# Reading a Nanobody Interface, Edit by Edit

How does a small protein hold a surface that mixes acids, a lone arginine, and greasy and aromatic side chains in one patch? Positive charge should suit the acids, flat or oily groups should suit the rest, and each side chain has to do its job without spoiling its neighbour's. The target is Immunity protein 50 from Flavobacterium terrigena, and the binder is a nanobody of 119 residues. Structures and outcomes alike are computed: a model generates each interface and a score predicts its binding, with nothing measured.

Target sequence: MLAPKNIGNSFYMIEEILNRYESFSDSLISKICYERSNQNDGKIEVFIRCMNAYNDYQFESIKLVLTDVIEFRLIENNPFSALVVNSALLIKQDDFIIIDFFPDIFNEGLKLNSESDFMIRAKGINYQVLK

Starting binder sequence: QVQLVESGGGLVQAGGSLRLSCAASGITVSSYTMGWYRQAPGKERELVAGIFLRTGRSYYADSVKGRFTISRDNAKNTVYLQMNSLKPEDTAVYYCAARRIGYEEFDYWGQGTQVTVSS

The two are predicted to dock like this:
């Protein structure tokens, strides 16, 4: 009935991603691509195998696309389990988005991890379901 | 080797409660996730509840939300299913299951425990 509120792709898309994929709980990152085709345009694609809460928590593969990347951190400290995601934090802060794949986890929620091995700050986010 | 042993099944009247236990061996908290499935006669096995062991977050099938609670005890390496307000439709064999985080197939299953809810 009502169309989704279109106050910018980031607000609606963040809520959609978090709710559909259960904050990437029990997810596996299989591939990360960074591309800069313009001096001011950075793009990171993150390929994730994750549970879809809207499909009985069955796994599906998606490509998460971060656009206009401002900064990112990617450190592989333990290659055996470096890309296993217990839960991700995805928030909007002013005019940009932060996704932290290794946030600090508390009984009351998730917080940004200043020492996260994988975090991205960008202006846009979208996703595509893969097959 | 991973082994899962369920207990706590039985006969209970509608509206009653029952608590299932799944004792796990060969499981590490950081590497596995666990859940409960059930299968009624003539029906396909269905999800009841799951728990992300490291974060403690849980999820439920719509048919049991608000009535069932999944939990775990790290010291005992045990997962529980508290079933309240039981209905005859909850009658089934209940299975404990485990899988490695990042893999979609549950590789390990318990023997099952019968739950029968009489009207």
């Amino acid at each position: 009935m009502l169309a989704p509120k279109n106050i910018g792709n980031s607000f609606y898309m963040i809520e959609e991603i978090l709710n559909r994929y259960e904050s990437f709980s029990d997810s596996l990152i299989s591939k990360i691509c960074y591309e800069r085709s313009n001096q001011n345009d950075g793009k990171i694609e993150v390929f994730i195998r994750c549970m879809n809460a809207y499909n009985d928590y069955q796994f599906e593969s998606i490509k998460l696309v971060l656009t206009d990347v401002i900064e990112f951190r990617l450190i592989e400290n333990n290659p055996f389990s470096a890309l296993v995601v217990n839960s991700a934090l995805l928030i909007k802060q002013d005019d940009f988005i932060i996704i932290d794949f290794f946030p600090d986890i508390f009984n009351e929620g998730l917080k940004l991890n200043s020492e996260s091995d994988f975090m991205i700050r960008a202006k846009g986010i979208n996703y595509q379901v893969l097959k | 080797q991973v082994q899962l042993v369920e207990s706590g099944g039985g006969l209970v009247q509608a509206g009653g409660s029952l608590r299932l236990s799944c004792a796990a061996s060969g499981i590490t908290v950081s590497s596995y996730t666990m859940g409960w499935y059930r299968q009624a006669p003539g029906k396909e096995r269905e999800l009841v509840a799951g728990i992300f062991l490291r974060t403690g977050r849980s999820y439920y099938a719509d048919s049991v939300k608000g009535r069932f609670t999944i939990s775990r005890d790290n010291a005992k390496n045990t997962v529980y299913l508290q079933m309240n307000s039981l209905k005859p439709e909850d009658t089934a064999v209940y299975y404990c299951a485990a899988r490695r985080i990042g893999y979609e197939e549950f590789d390990y299953w318990g023997q099952g425990t019968q739950v029968t809810v009489s009207s």

The target's patch includes Glu22, Asp26 and Asp56 (acids), Arg49 (a base), and Met51, Tyr57, Phe59, Val84, Ile105 and Leu110 (greasy or aromatic). In the starting model, binder Arg57 pairs with Glu22, Arg99 with Asp26, and Glu104 with Arg49. Binder Phe52 lies across Glu22, Ser25, Asp26 and Met51, while Tyr59 rests on Tyr57. Each trial below changes the running best, which at first is this starting design.

## Trial 1: position 55

Q: Up, down, or flat: predicted binding after leucine in place of Thr55, in CDR2?

A: Flat, by prediction, so the running best stays as it is. Thr55 makes only light contact with the target's Asn86, Ser87 and Ile105. Leucine rests on Leu110 instead, greasy against greasy. The likely reason for so little change is that one modest contact replaces another.

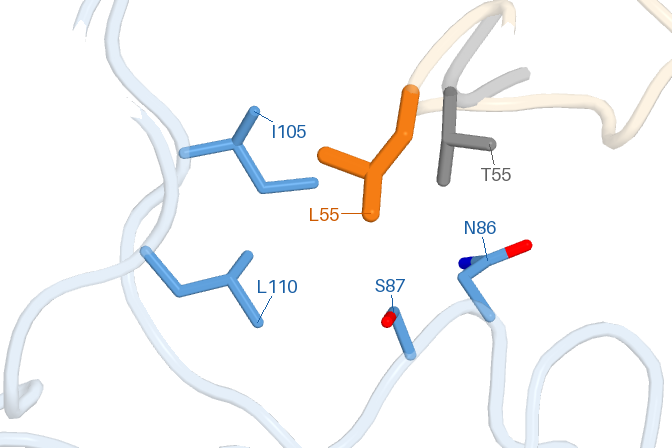
Leucine in place of Thr55, with the old side chain gray, the new one orange, and target residues Asn86, Ser87, Ile105 and Leu110 blue. The close-ups each come from a single predicted structure, whose polar contacts are dashed; only those that persist from model to model count as bonds in the text.

## Trial 2: position 102

Q: Can you tell me whether tryptophan in place of Gly102, in CDR3, improves or worsens predicted binding to the target?

A: It worsens it, the model predicts, and the edit is dropped. Gly102 has no side chain and only grazes the target's Asp26 and Leu28. With tryptophan, the model finds no placement it trusts, so there are no new contacts to read. Size is the probable trouble: a very large side chain arrives where there was none.

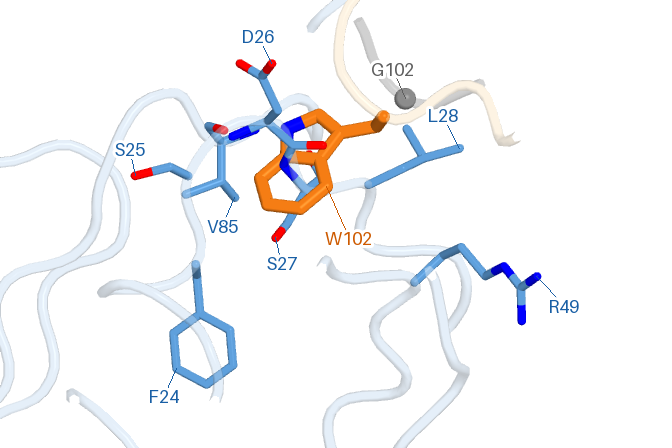
Tryptophan in place of Gly102, laid onto the earlier design's pose, near target residues Ser25, Asp26, Leu28 and Arg49.

## Trial 3: position 103

Q: Would you expect arginine in place of Tyr103, in CDR3, to help this binder engage the target?

A: Yes, it is predicted to help, and the edited design becomes the running best. The contacts at the position hardly explain this, since both tyrosine and arginine touch the target's Phe59 only lightly. Elsewhere, binder Thr55 now rests on Ile105, Arg99 adds packing against Asp26, and Glu104 adds packing against Arg49. Why the swap brings these along is not clear from the model.

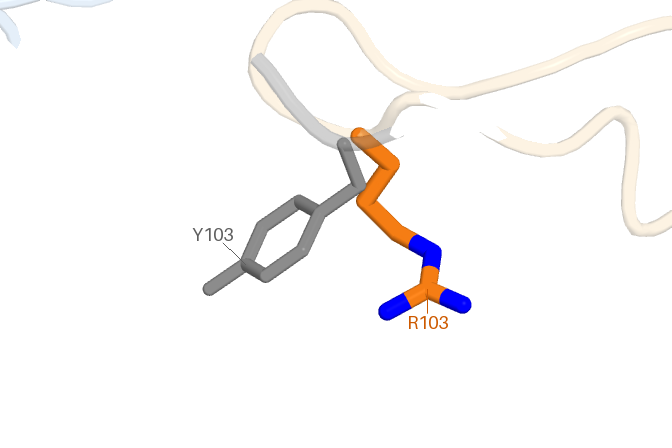
Arginine in place of Tyr103, with no target residue close enough to be drawn.

## Trial 4: position 101

Q: I would be grateful to learn whether the variant with proline in place of Ile101, in CDR3, is expected to keep, gain or lose binding to the target.

A: It is likely to gain binding, according to the prediction, and proline is carried forward. Yet Ile101 packs against the target's Asp26 and Val84, and proline only skims them. Binder Phe52 picks up Tyr57, while Arg99 and Glu104 lose some packing but keep their charge pairs. The contact changes point both ways and do not account for the gain.

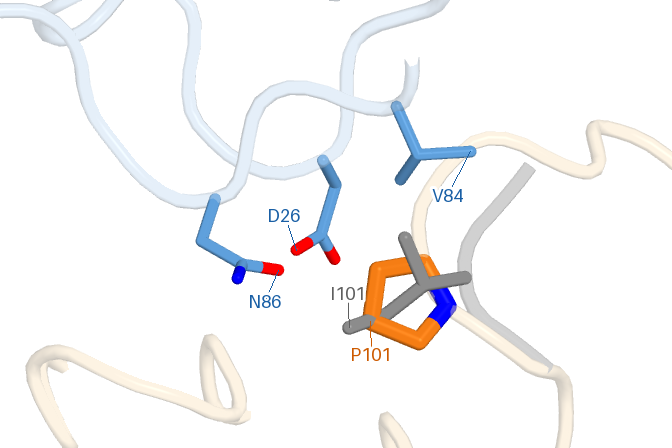
Proline in place of Ile101, with target residues Asp26, Val84 and Asn86.

## Trial 5: position 52

Q: Tell me whether tyrosine in place of Phe52, in CDR2, affects how the binder is predicted to bind the target.

A: It seems to: predicted binding weakens greatly, and phenylalanine stays. Phe52 covers the target's Glu22, Ser25, Asp26, Met51 and Tyr57. With tyrosine, the model offers no pose it can stand behind. The two side chains differ by a single hydroxyl, so the size of the drop is surprising, and the contacts do not explain it.

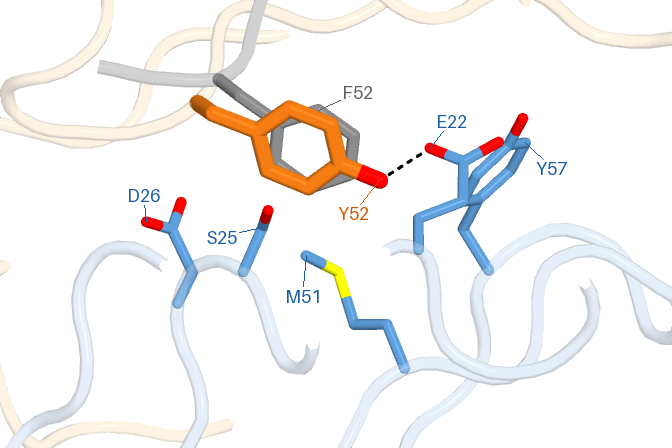
Tyrosine in place of Phe52, with target residues Glu22, Ser25, Asp26, Met51 and Tyr57.

## Trial 6: positions 33 and 54

Q: Up, down, or flat: predicted binding after glycine in place of Thr33, in CDR1, together with lysine in place of Arg54, in CDR2?

A: Up, by prediction, and both edits join the running best. Thr33 hydrogen-bonds to the target's Asp26 and packs on it; glycine gives up both contacts. Lysine at 54 keeps its predecessor's place against Asn86, with the same positive charge. Meanwhile the backbone of binder Leu53 gains a hydrogen bond to Asp26, which may make up for the one lost at 33. Glu104 regains packing on Arg49, while Tyr59 leaves Met51 and Arg99 leaves Phe59. The edits come as a pair, so neither can claim the gain.

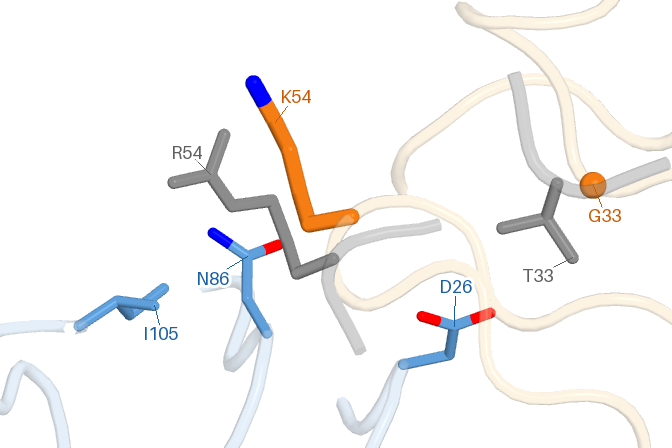
Glycine in place of Thr33 and lysine in place of Arg54, with target residues Asp26, Asn86 and Ile105.

## Trial 7: positions 52 and 99

Q: Can you tell me whether serine in place of Phe52 and threonine in place of Arg99, in CDR3, improve or worsen predicted binding to the target?

A: They worsen it sharply in the prediction, and neither is kept. Phe52 supplies broad aromatic contact from Glu22 to Tyr57 on the target, and Arg99 pairs its charge with Asp26. Serine is too small to cover that ground and threonine has no charge to offer, which probably explains why no dependable pose emerges. How much each edit costs cannot be told from the pair.

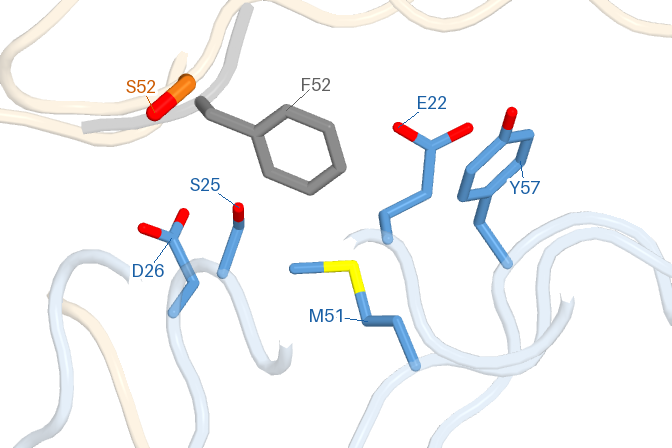
Serine in place of Phe52, laid onto the earlier design's pose, with target residues Glu22, Ser25, Asp26, Met51 and Tyr57.

## Trial 8: position 99

Q: Would you expect leucine in place of Arg99 to help this binder engage the target?

A: No, it is predicted to hinder engagement severely, so arginine remains. Here the position is tested alone. Arg99 forms a salt bridge with the target's Asp26; leucine has comparable grease but no charge, and the model loses any convincing placement. An uncharged side chain facing an acid is the likely problem.

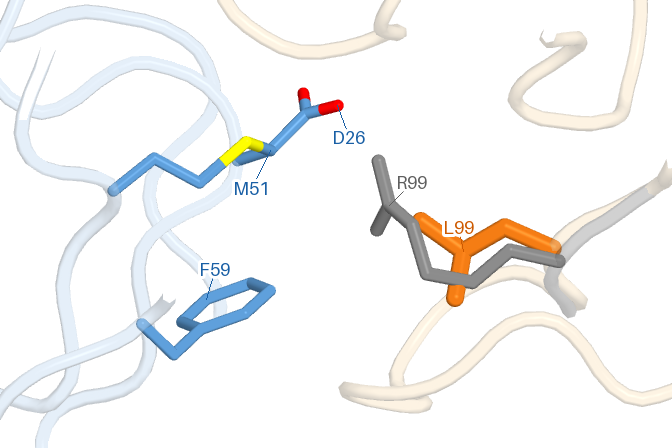
Leucine in place of Arg99, laid onto the earlier design's pose, with target residues Asp26, Met51 and Phe59.

## Trial 9: positions 53 and 99

Q: I would be grateful to learn whether the variant with tyrosine in place of both Leu53 and Arg99 is expected to keep, gain or lose binding to the target.

A: It is likely to lose binding, the model predicts, and the running best stands. Tyr53 keeps the backbone hydrogen bond to the target's Asp26 and adds packing on Asp26 and Val84. Tyr99 swaps the salt bridge for a hydrogen bond to Asp26 and packs on Asp26, Met51 and Phe59. The whole pose shifts: the side chain of binder Tyr37 bonds to the backbone of Asp56, and Arg57 packs on Glu22, but Glu104 loses its salt bridge with Arg49. Two lost charge pairs may outweigh the added contacts, though the edits are not separated.

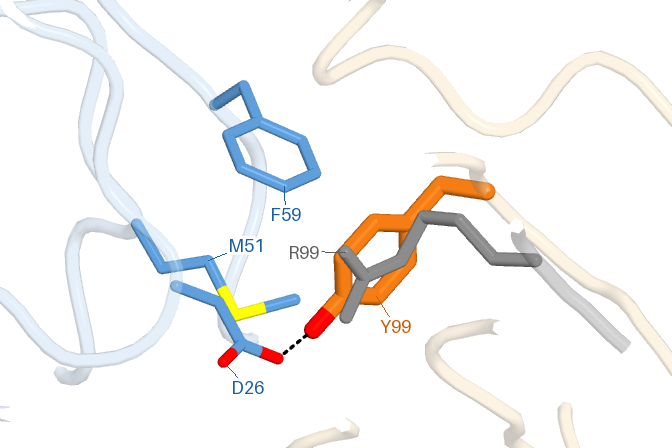
Tyrosine in place of Arg99, with target residues Asp26, Met51 and Phe59.

## Trial 10: position 52

Q: Tell me whether histidine in place of Phe52 affects how the binder is predicted to bind the target.

A: It seems to: predicted binding weakens, and phenylalanine holds its place. Histidine hydrogen-bonds to the target's Glu22 and Asp26 and still packs on Ser25 and Asp26, but it gives up Met51 and Tyr57. Binder Tyr59 moves onto Met51, while Arg57 loses its salt bridge with Glu22. A more polar ring is probably a poor trade where greasy and aromatic neighbours need covering.

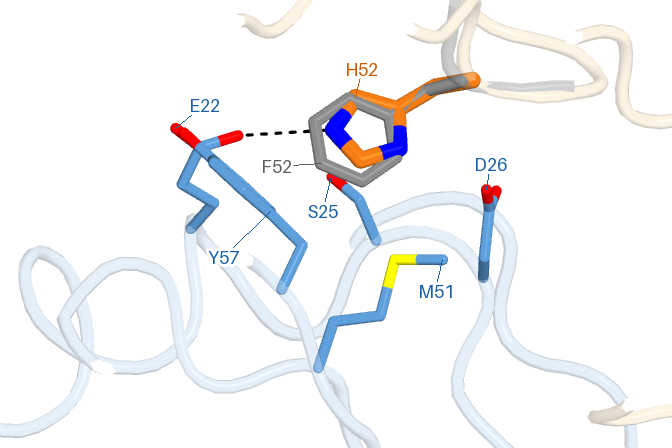
Histidine in place of Phe52, with target residues Glu22, Ser25, Asp26, Met51 and Tyr57.

## Trial 11: position 57

Q: Up, down, or flat: predicted binding after lysine in place of Arg57, in CDR2?

A: Flat, by prediction, and the running best is unchanged. Arg57 forms a salt bridge with the target's Glu22, and lysine forms one too. Both carry a positive charge, which is presumably what matters most opposite this acid.

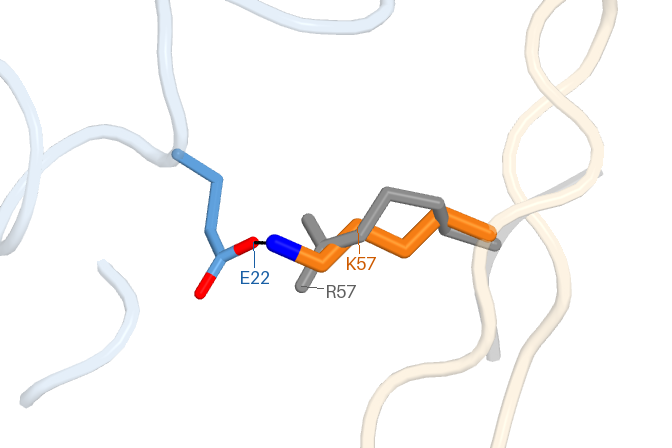
Lysine in place of Arg57, with target residue Glu22.

## Trial 12: position 55

Q: Can you tell me whether glutamine in place of Thr55 improves or worsens predicted binding to the target?

A: Neither; the prediction looks neutral, and threonine stays. Thr55 only brushes the target's Asn86 and Ser87, whereas glutamine makes a hydrogen bond to Ser87. One polar contact at this spot seems to add little overall.

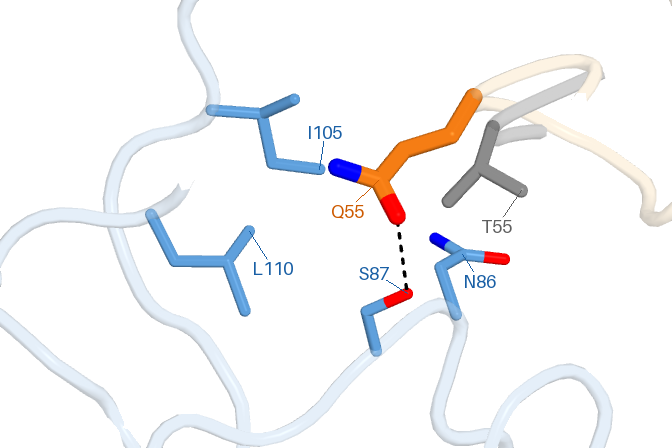
Glutamine in place of Thr55, with target residues Asn86, Ser87, Ile105 and Leu110.

## Trial 13: positions 57 and 59

Q: Would you expect phenylalanine in place of Arg57 and valine in place of Tyr59, both in CDR2, to help this binder engage the target?

A: No, they are predicted to hinder engagement badly, and both are dropped. Arg57 pairs with the target's Glu22, and Tyr59 packs on Tyr57. Phenylalanine brings no charge for the acid, and valine brings no ring for the tyrosine. Either loss could contribute to the lack of a trustworthy pose; the trial cannot say which dominates.

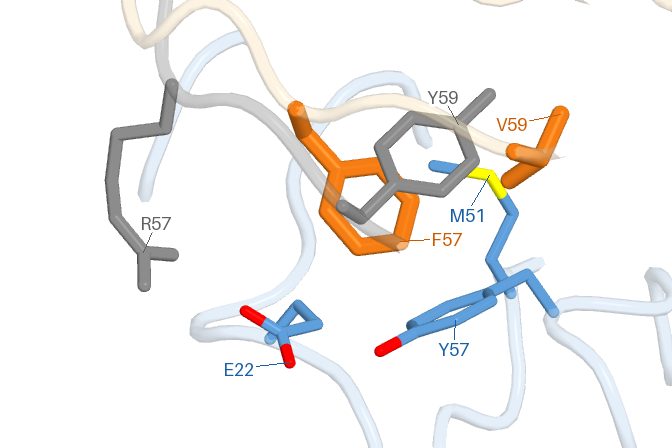
Phenylalanine in place of Arg57 and valine in place of Tyr59, with target residues Glu22, Met51 and Tyr57.

## Trial 14: positions 53, 55, 57 and 58

Q: I would be grateful to learn whether the variant with serine in place of Leu53, leucine in place of Thr55, lysine in place of Arg57 and alanine in place of Ser58, all in CDR2, is expected to keep, gain or lose binding to the target.

A: It is likely to gain binding, by a large predicted margin, and all four edits enter the running best. Ser53 keeps the backbone hydrogen bond to the target's Asp26 and adds one from its side chain. Leu55 packs on Ile105 and Leu110, a greasy match. Lys57 keeps the salt bridge with Glu22 and packs on it, while position 58 has no steady contact before or after.

In CDR3, binder Arg99 trades its salt bridge with Asp26 for packing on Phe59. Pro101 now packs on Asp26, and Gly102 bonds to it backbone to backbone; Glu104 loses packing on Arg49. Leucine at 55 and lysine at 57 each look neutral alone in earlier backgrounds, so the gain may lie in the other edits or in the combination.

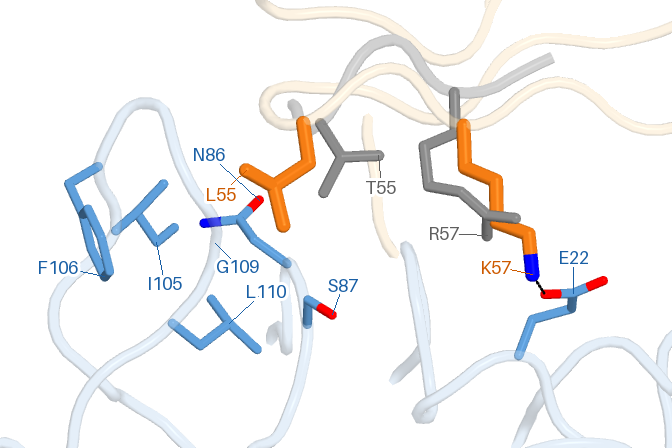
Leucine in place of Thr55 and lysine in place of Arg57, with target residues Glu22, Asn86, Ser87, Ile105 and Leu110 among those drawn.

## Trial 15: position 52

Q: Tell me whether tyrosine in place of Phe52, now in the new background, affects how the binder is predicted to bind the target.

A: It doesn't appear to; predicted binding is about level, and phenylalanine stays. Tyrosine keeps the packing on the target's Glu22, Ser25, Asp26 and Met51 and adds a hydrogen bond to Glu22. The same edit fares far worse in trial 5, so its predicted effect depends on the surrounding residues. Here the shared aromatic ring probably preserves most of the contact.

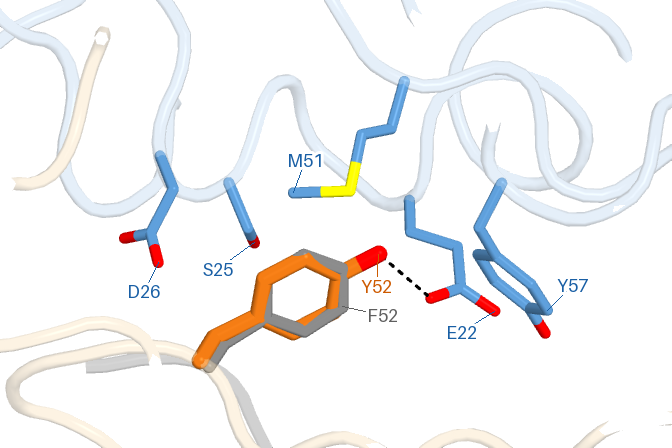
Tyrosine in place of Phe52, with target residues Glu22, Ser25, Asp26, Met51 and Tyr57.

## Trial 16: position 54

Q: Up, down, or flat: predicted binding after leucine in place of Lys54?

A: Flat, by prediction, and lysine remains. Both side chains pack on the target's Asn86. Asparagine is uncharged, so losing the positive charge here probably costs little.

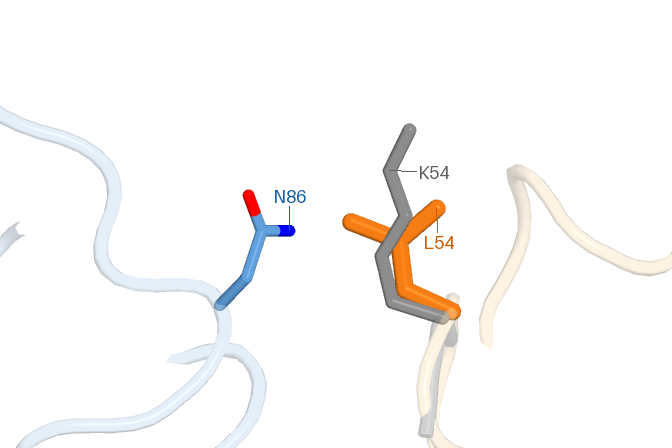
Leucine in place of Lys54, with target residue Asn86.

## The design that comes out ahead

The overall best is the design from trial 14, predicted to be far better than the start, with a confidently modelled interface. It carries Gly33, Ser53, Lys54, Leu55, Lys57, Ala58, Pro101 and Arg103.

Final binder sequence: QVQLVESGGGLVQAGGSLRLSCAASGITVSSYGMGWYRQAPGKERELVAGIFSKLGKAYYADSVKGRFTISRDNAKNTVYLQMNSLKPEDTAVYYCAARRPGREEFDYWGQGTQVTVSS

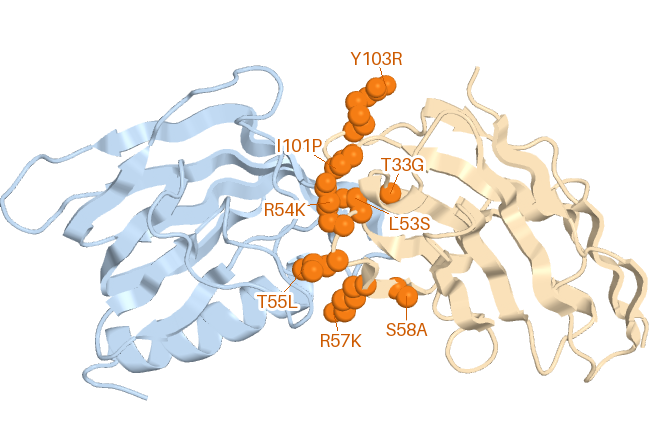
The whole final complex, with the target pale blue, the binder pale orange, and the side chains that differ from the start as orange spheres.

## What this target wants from a binder

The predictions favor a large aromatic at binder position 52, over Glu22, Ser25, Asp26 and Met51. Phenylalanine is the steady choice; tyrosine depends on its background, histidine is weaker, and serine fails alongside a second edit. At 57, they favor a positive charge for Glu22, with lysine and arginine about equal. At 59, tyrosine faces Tyr57, though its value is never tested alone.

Arginine is favored at 99. Leucine alone is heavily penalised, yet the final model has Arg99 on Phe59 without its salt bridge to Asp26, so that pairing is not the whole story. Asp26 is instead met by Ser53, Pro101 and the backbone of Gly102. Keep 102 small, since tryptophan there scores poorly. Proline at 101 and arginine at 103 each help alone, for reasons the contacts leave open. Glu104 pairs with Arg49 and is worth keeping, though no trial edits it.

Positions 54 and 55 are more forgiving: 54 needs only to reach Asn86, and leucine at 55 suits Ile105 and Leu110 but shows its benefit, if any, only in company. Credit for Gly33, Ser53 and Ala58 is likewise shared. Avoid stripping charge from 57 or 99, or shrinking 52. One loose end remains: binder Asp62 sits near the target's Asp56, like charge facing like, and no trial tests a change there.